Designing a nanobody against staphostatin B

How does a binder grip a site made mostly of beta strands? Such a surface mixes aromatic and aliphatic side chains with charged groups and exposed backbone, so a partner must cover the nonpolar parts without stranding the polar ones. Our target is staphostatin B from Staphylococcus, and our binder is a nanobody. Every structure and change in binding described here is computed, not measured.

Target sequence: MDKININVKYLESLSKAEEELLNHFKGEWISQDDSLSVNIRILFAEPSDLEDIYDIKTISTTDNELTLSQTSTQDFVVCLKKKDLQHISYEVMDIEGIGSSKPYLLEKG

Starting nanobody: QVQLQESGGGLVQPGGSLRLSCIASGRGLNKYNIGWFRQVPGKERTFVSGILVKLGVDYYVNSVKGRFTISRDRAKNTVYLQMNSLKPEDTAVYYCAAGFSTLKYEYWGQGTQVTVSS

Here is the predicted structure of the unmutated complex.
Amino acid sequence: MDKININVKYLESLSKAEEELLNHFKGEWISQDDSLSVNIRILFAEPSDLEDIYDIKTISTTDNELTLSQTSTQDFVVCLKKKDLQHISYEVMDIEGIGSSKPYLLEKG
Amino acid sequence: QVQLQESGGGLVQPGGSLRLSCIASGRGLNKYNIGWFRQVPGKERTFVSGILVKLGVDYYVNSVKGRFTISRDRAKNTVYLQMNSLKPEDTAVYYCAAGFSTLKYEYWGQGTQVTVSS
Repeated sequence: MDKININVKYLESLSKAEEELLNHFKGEWISQDDSLSVNIRILFAEPSDLEDIYDIKTISTTDNELTLSQTSTQDFVVCLKKKDLQHISYEVMDIEGIGSSKPYLLEKG
Repeated sequence: QVQLQESGGGLVQPGGSLRLSCIASGRGLNKYNIGWFRQVPGKERTFVSGILVKLGVDYYVNSVKGRFTISRDRAKNTVYLQMNSLKPEDTAVYYCAAGFSTLKYEYWGQGTQVTVSS
């Protein structure tokens, strides 16, 4: 099982609906074959010792979608979509649209 | 140090298939992104596909997505690139590469020629 962490910087400007969508993505999400675990955490304070920190690039309550870019680089975008209360999709895309991963269907752990 | 050795290149007709192998040796191999690049003479190496370990995904450029599949045999320290539905524009020298960063690959193999000729 590959285990990854995604540390998302809190953004004070979010509407209540946007915060509810962001909160949906929090926690552990596991692929159905148990090959991948993605743990999504929200950072409310400035962490001086974490290197893999993500900024919210876009959030859409209409499309149930959250996109993230890594603070130190911006070549890849993590795309999260709410599918239902127990499932999300996880996909990695490049910022220029020349490539991507396959979408991964993840279940709430 | 990481050492990489590619194999599996060759001559194939359009629509055919080839499987490239990259055997890796060295310390801490599980920490490296391992990927495939290709180079046409007179042009820069371009990314084709990679295993992005910090993101937990297999990544593909759009021109090969659905046709190429990257995979890893961790017991053999080998990364494969299965290339199906090959086109003449896939003709290139294919390089295996390894690095810690999603943007920078520090270790390279010698390359293997893939030629797709009608």

Numbering is sequential along each chain, not by an antibody scheme. Edits are always in the binder, and each mutant is compared with the parent sequence, the best design so far.

1. D58N/T102M has essentially no effect on predicted binding. In CDR2, the backbone of D58 hydrogen-bonds to target Y104, whereas N58 only grazes it. In CDR3, methionine rests on target F76 as threonine does. Binder N62 gains a hydrogen bond to the backbone of target I98, perhaps offsetting the loss.

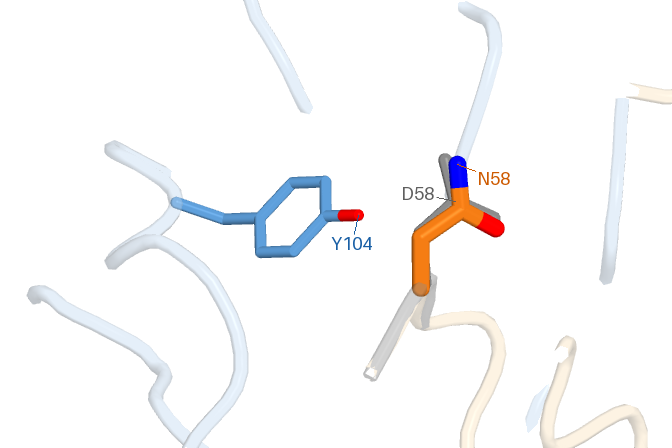
D58N near target Y104, with the old side chain in gray, the new one in orange and the target in blue. Throughout, dashed lines are the polar contacts of just the one model drawn; the description keeps to bonds found in a majority of the models.

2. The K54R/V57D variant's engagement with the target likely fades sharply. No reliable pose emerges, so we must reason from the old contacts. K54 hardly meets the target, but V57, also in CDR2, nestles among target Y90, V92, S101 and Y104. Burying a carboxylate in that largely nonpolar patch is the probable cost.

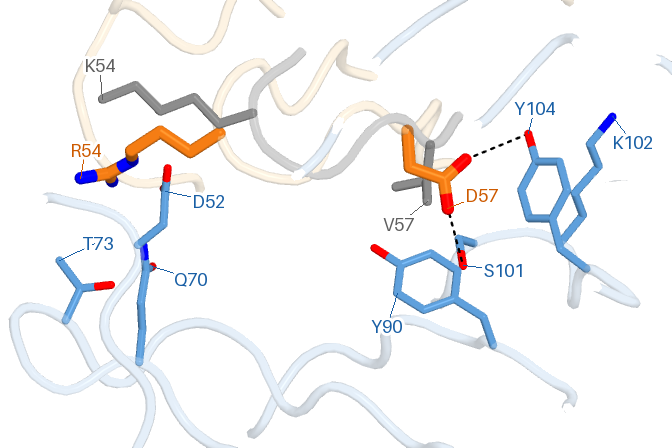
V57D and K54R, with target residues including Q70, Y90, S101 and Y104.

3. V57N/Y59L in the binder's CDR2 greatly weakens predicted binding. Again the model finds no convincing pose. Asparagine puts a polar amide in valine's place, while leucine lacks both the ring that Y59 lays against target F76, G99 and S100 and the hydroxyl available to bond with target D94. Either loss could be responsible.

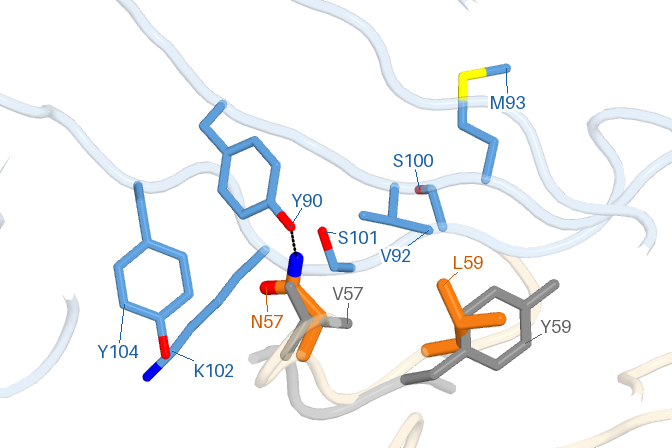
Y59L and V57N, with target residues including Y90, V92, S100 and Y104.

4. If D58N/L103I is introduced, the predicted verdict for binding is no real change. N58 again lets go of target Y104. In CDR3, I103 keeps leucine's contact with target D75 and adds a backbone hydrogen bond to it. Binder T102 also bonds to D75, and binder N62 to the backbone of target I98, yet these extra bonds bring no net gain.

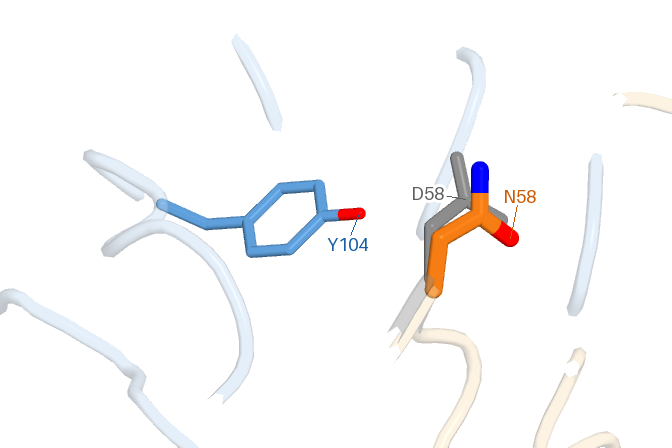
D58N beside target Y104.

5. Relative to the parent sequence, V53I/K54D makes the modelled interaction neither stronger nor weaker. Both CDR2 positions only brush target I4, and the faint contact of K54 with target D52 disappears. Even a charge reversal passes, presumably because the residue lies at the rim.

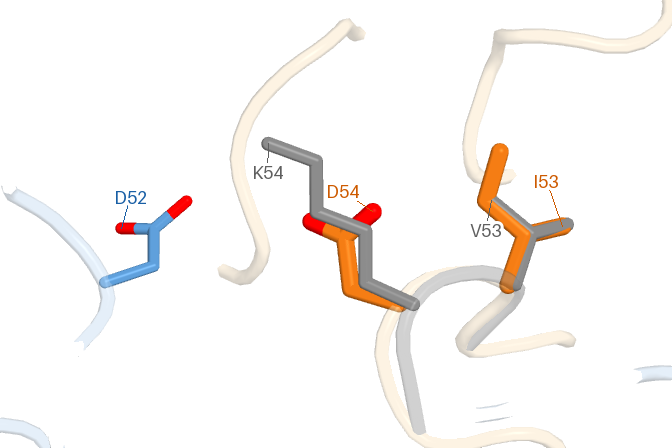
K54D and V53I near target D52.

6. Following K54V/L55I, this binder is expected to bind less tightly. Position 54 stays peripheral. I55 keeps leucine's contact with target V92 and its backbone hydrogen bond to target Y90, and also reaches target F76. The contacts do not explain the decline, though adjacent beta-branched residues might strain CDR2.

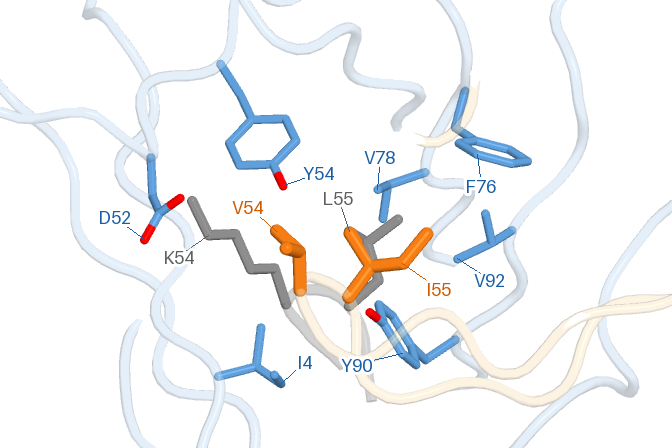
L55I and K54V, with target residues including D52, F76, Y90 and V92.

7. I34L/L55F improves predicted binding. F55 retains the backbone bond to target Y90 and extends its packing from target V92 to F76 and V78, a nonpolar patch well suited to a phenyl ring. Position 34, in CDR1, makes no lasting target contact, so F55 is the likelier cause, although it is not tested alone. Both edits enter the parent sequence.

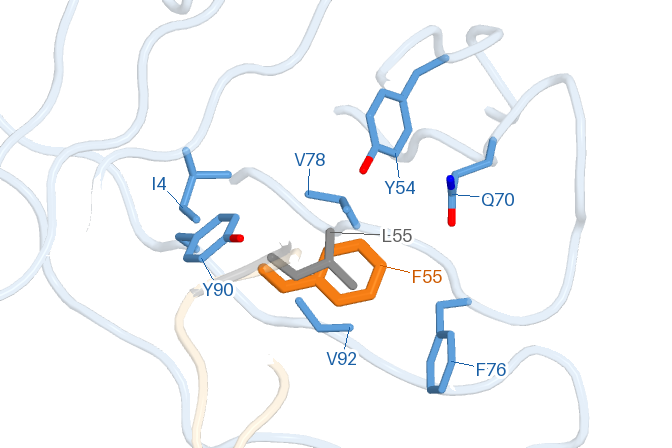
L55F among target residues including F76, V78, Y90 and V92.

8. The K54R variant's engagement likely remains steady. In the new parent sequence, K54 lies against target Q70 and hydrogen-bonds to it. Arginine, another long cationic donor, keeps the bond without the packing. This tolerance points further to V57D as the trouble in mutant 2.

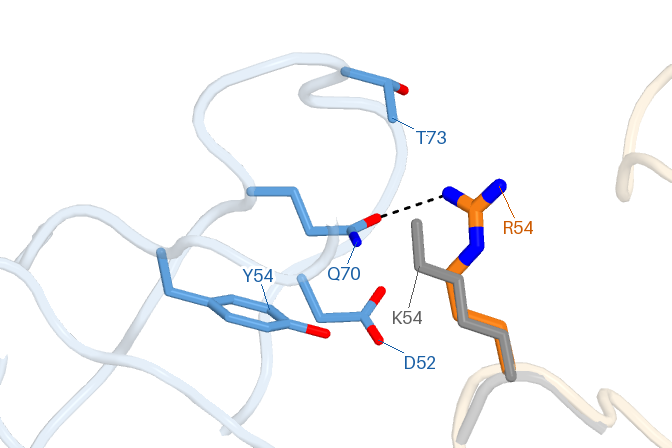
K54R with target D52, Y54, Q70 and T73.

9. V57I/D58V in CDR2 severely weakens computed binding. I57 touches the same target residues as valine, and V58 keeps the backbone bond to target Y104. Binder Y59 loses a hydrogen bond to the backbone of target D94, but the contacts hardly account for so large a drop. The site around 57 may be too snug for isoleucine, or position 58 may need a polar side chain.

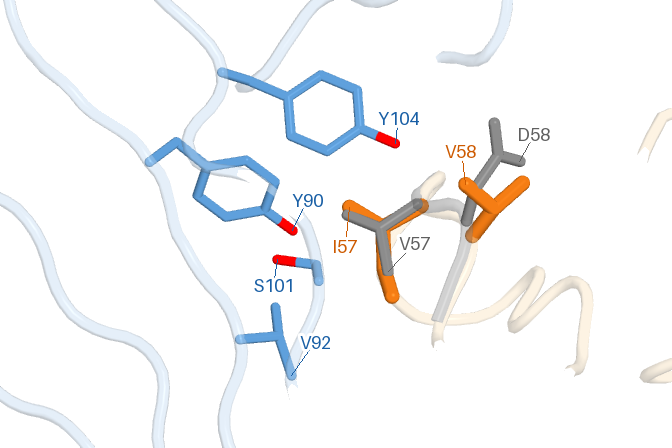
V57I and D58V with target Y90, V92, S101 and Y104.

10. With F55Y/G56F, the predicted verdict is a large impairment. Y55 keeps the contacts of phenylalanine and adds target Y54. F56 presses on target D2, I4 and L36, which glycine only skims. More contact need not mean a better fit: the ring may crowd the interface or distort a turn that needs glycine, and the new hydroxyl may be awkward to bury.

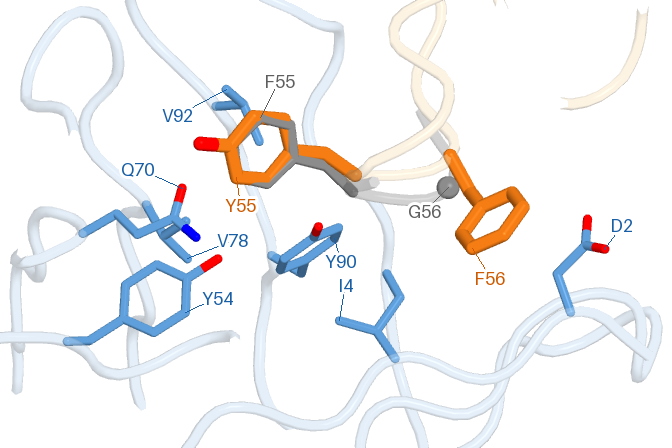
F55Y and G56F, with target residues including D2, I4, Y54 and V92.

11. Relative to the parent sequence, L103F makes the predicted interaction stronger. L103 now scarcely reaches target D75, whereas F103 settles on target F76, plausibly through favorable aromatic packing. Binder Y59 also gains contact with target S101, and binder V61 with target I98. This single edit earns the credit and is carried forward.

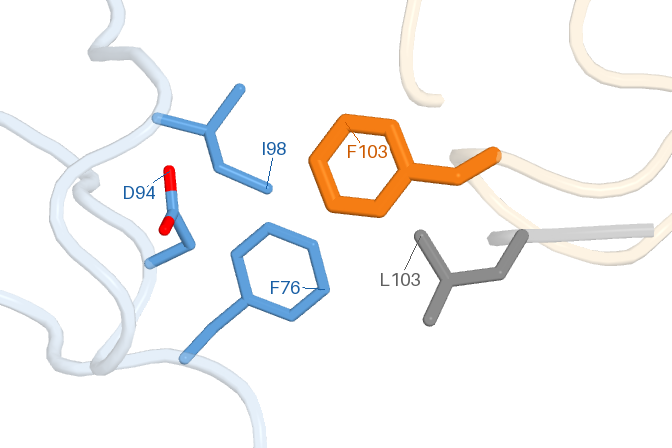
L103F with target F76, D94 and I98, the old binder laid onto the new pose.

12. Following T102A, the binder is expected to hold the target about as tightly as before. Alanine still touches target F76, so threonine's hydroxyl and extra bulk appear dispensable.

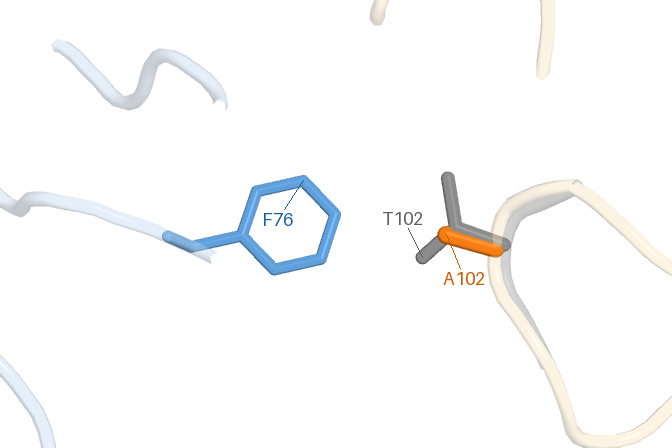
T102A beside target F76.

13. L52Y/K54R weakens predicted binding. R54 bonds to target Q70 as in mutant 8, where it is neutral, so suspicion falls on Y52. This CDR2 residue meets target F76 just as leucine does, but a larger, polar-tipped ring may fit poorly where binder F55 and F103 already gather.

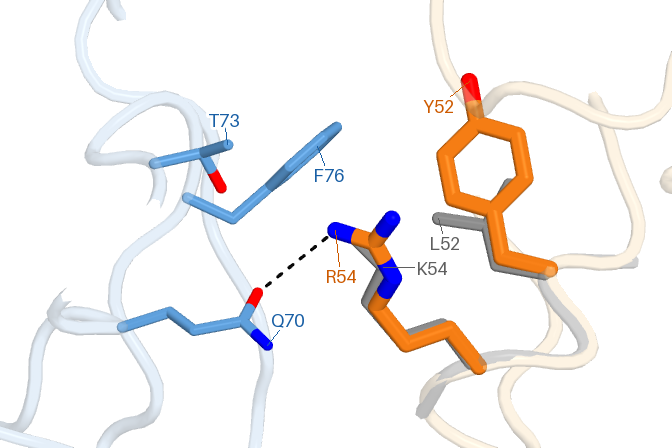
K54R and L52Y with target Q70, T73 and F76.

14. The G56L/F103M variant's engagement likely fades. L56 pushes against target D2, K3, I4 and L36, while M103 leaves target F76 for D75. Binder F55 gains contact with target Y54, and binder Y59 loses target S101. Both the added bulk at 56 and the missing ring at 103 could contribute.

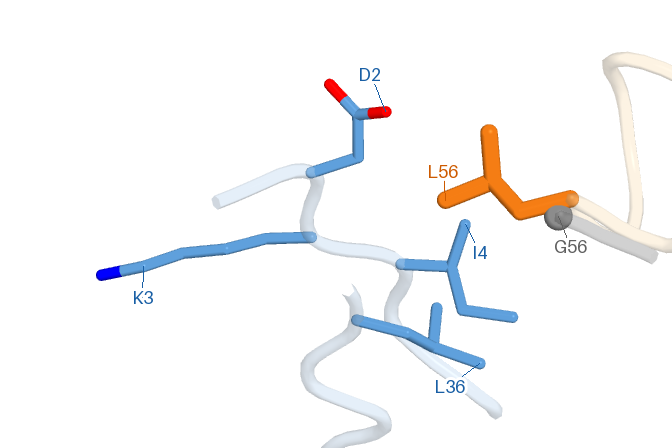
G56L against target D2, K3, I4 and L36.

15. D58N/T102L in the binder leaves predicted binding much as it is. This time N58 keeps the backbone bond to target Y104. L102 takes threonine's place on target F76, while binder F103 shifts from F76 to target I98 and binder F55 picks up target Y54. The rearrangement seems an even trade.

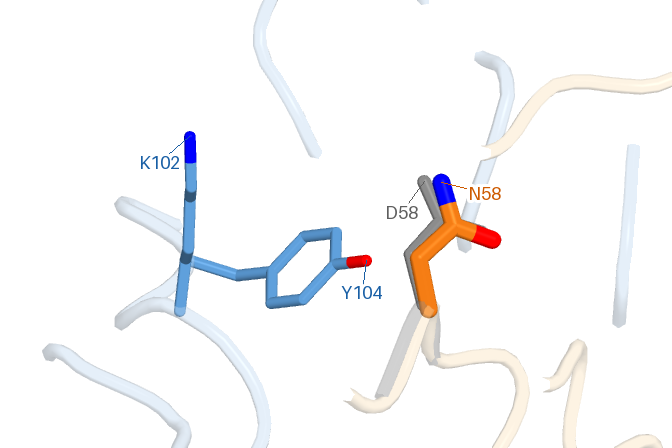
D58N with target K102 and Y104.

16. If D58T/Y105P is introduced, the predicted verdict is improvement. T58 keeps the backbone bond to target Y104, adds a side-chain bond to it, and pairs backbone to backbone with target K102. Threonine's preference for strand conformations may help. Position 105 has no stable target contact, though proline could stiffen CDR3, so the credit cannot be divided. Binder F103 gains contact with target I98, while binder N62 loses its bond to that residue's backbone. Both edits are kept.

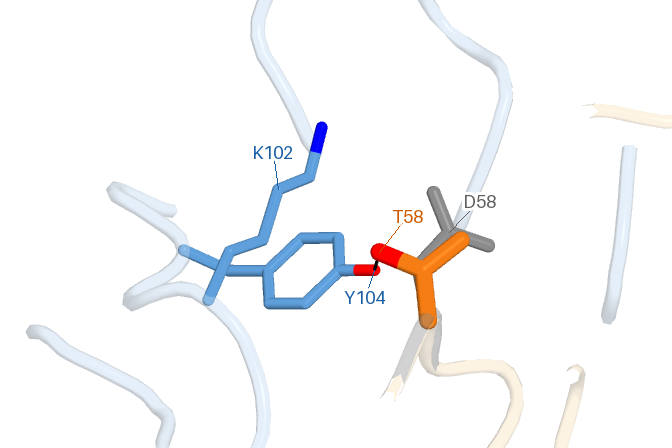
D58T with target K102 and Y104.

The best design is mutant 16, carrying I34L/L55F/D58T/L103F/Y105P. It has a confidently modelled interface and is predicted to bind far better than the starting nanobody.

Final sequence: QVQLQESGGGLVQPGGSLRLSCIASGRGLNKYNLGWFRQVPGKERTFVSGILVKFGVTYYVNSVKGRFTISRDRAKNTVYLQMNSLKPEDTAVYYCAAGFSTFKPEYWGQGTQVTVSS

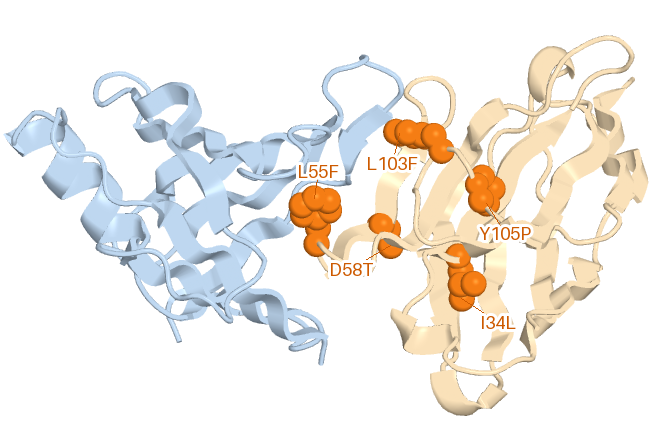
The final complex, with the target in pale blue, the binder in pale orange and side chains that differ from the start as orange spheres.

What does this target want? The predictions favor nonpolar cover for target F76, V78 and V92, supplied by leucine at binder position 52 and phenylalanine at 55 and 103. They favor a compact valine at 57 against target Y90 and Y104, and tyrosine at 59, which both packs and bonds to target D94. Along target S100 to Y104, they favor hydrogen bonds from binder T58, the Y60 backbone and K65. Binder K65 and R74 also form salt bridges with target E91 and D2 respectively, though neither is varied here.

Binder position 102 is permissive, and 54 accepts either charge in the backgrounds tried. The predictions argue against bulk at 56, tyrosine at 52 and any replacement tried for V57, with the caution that each of these edits comes paired with another.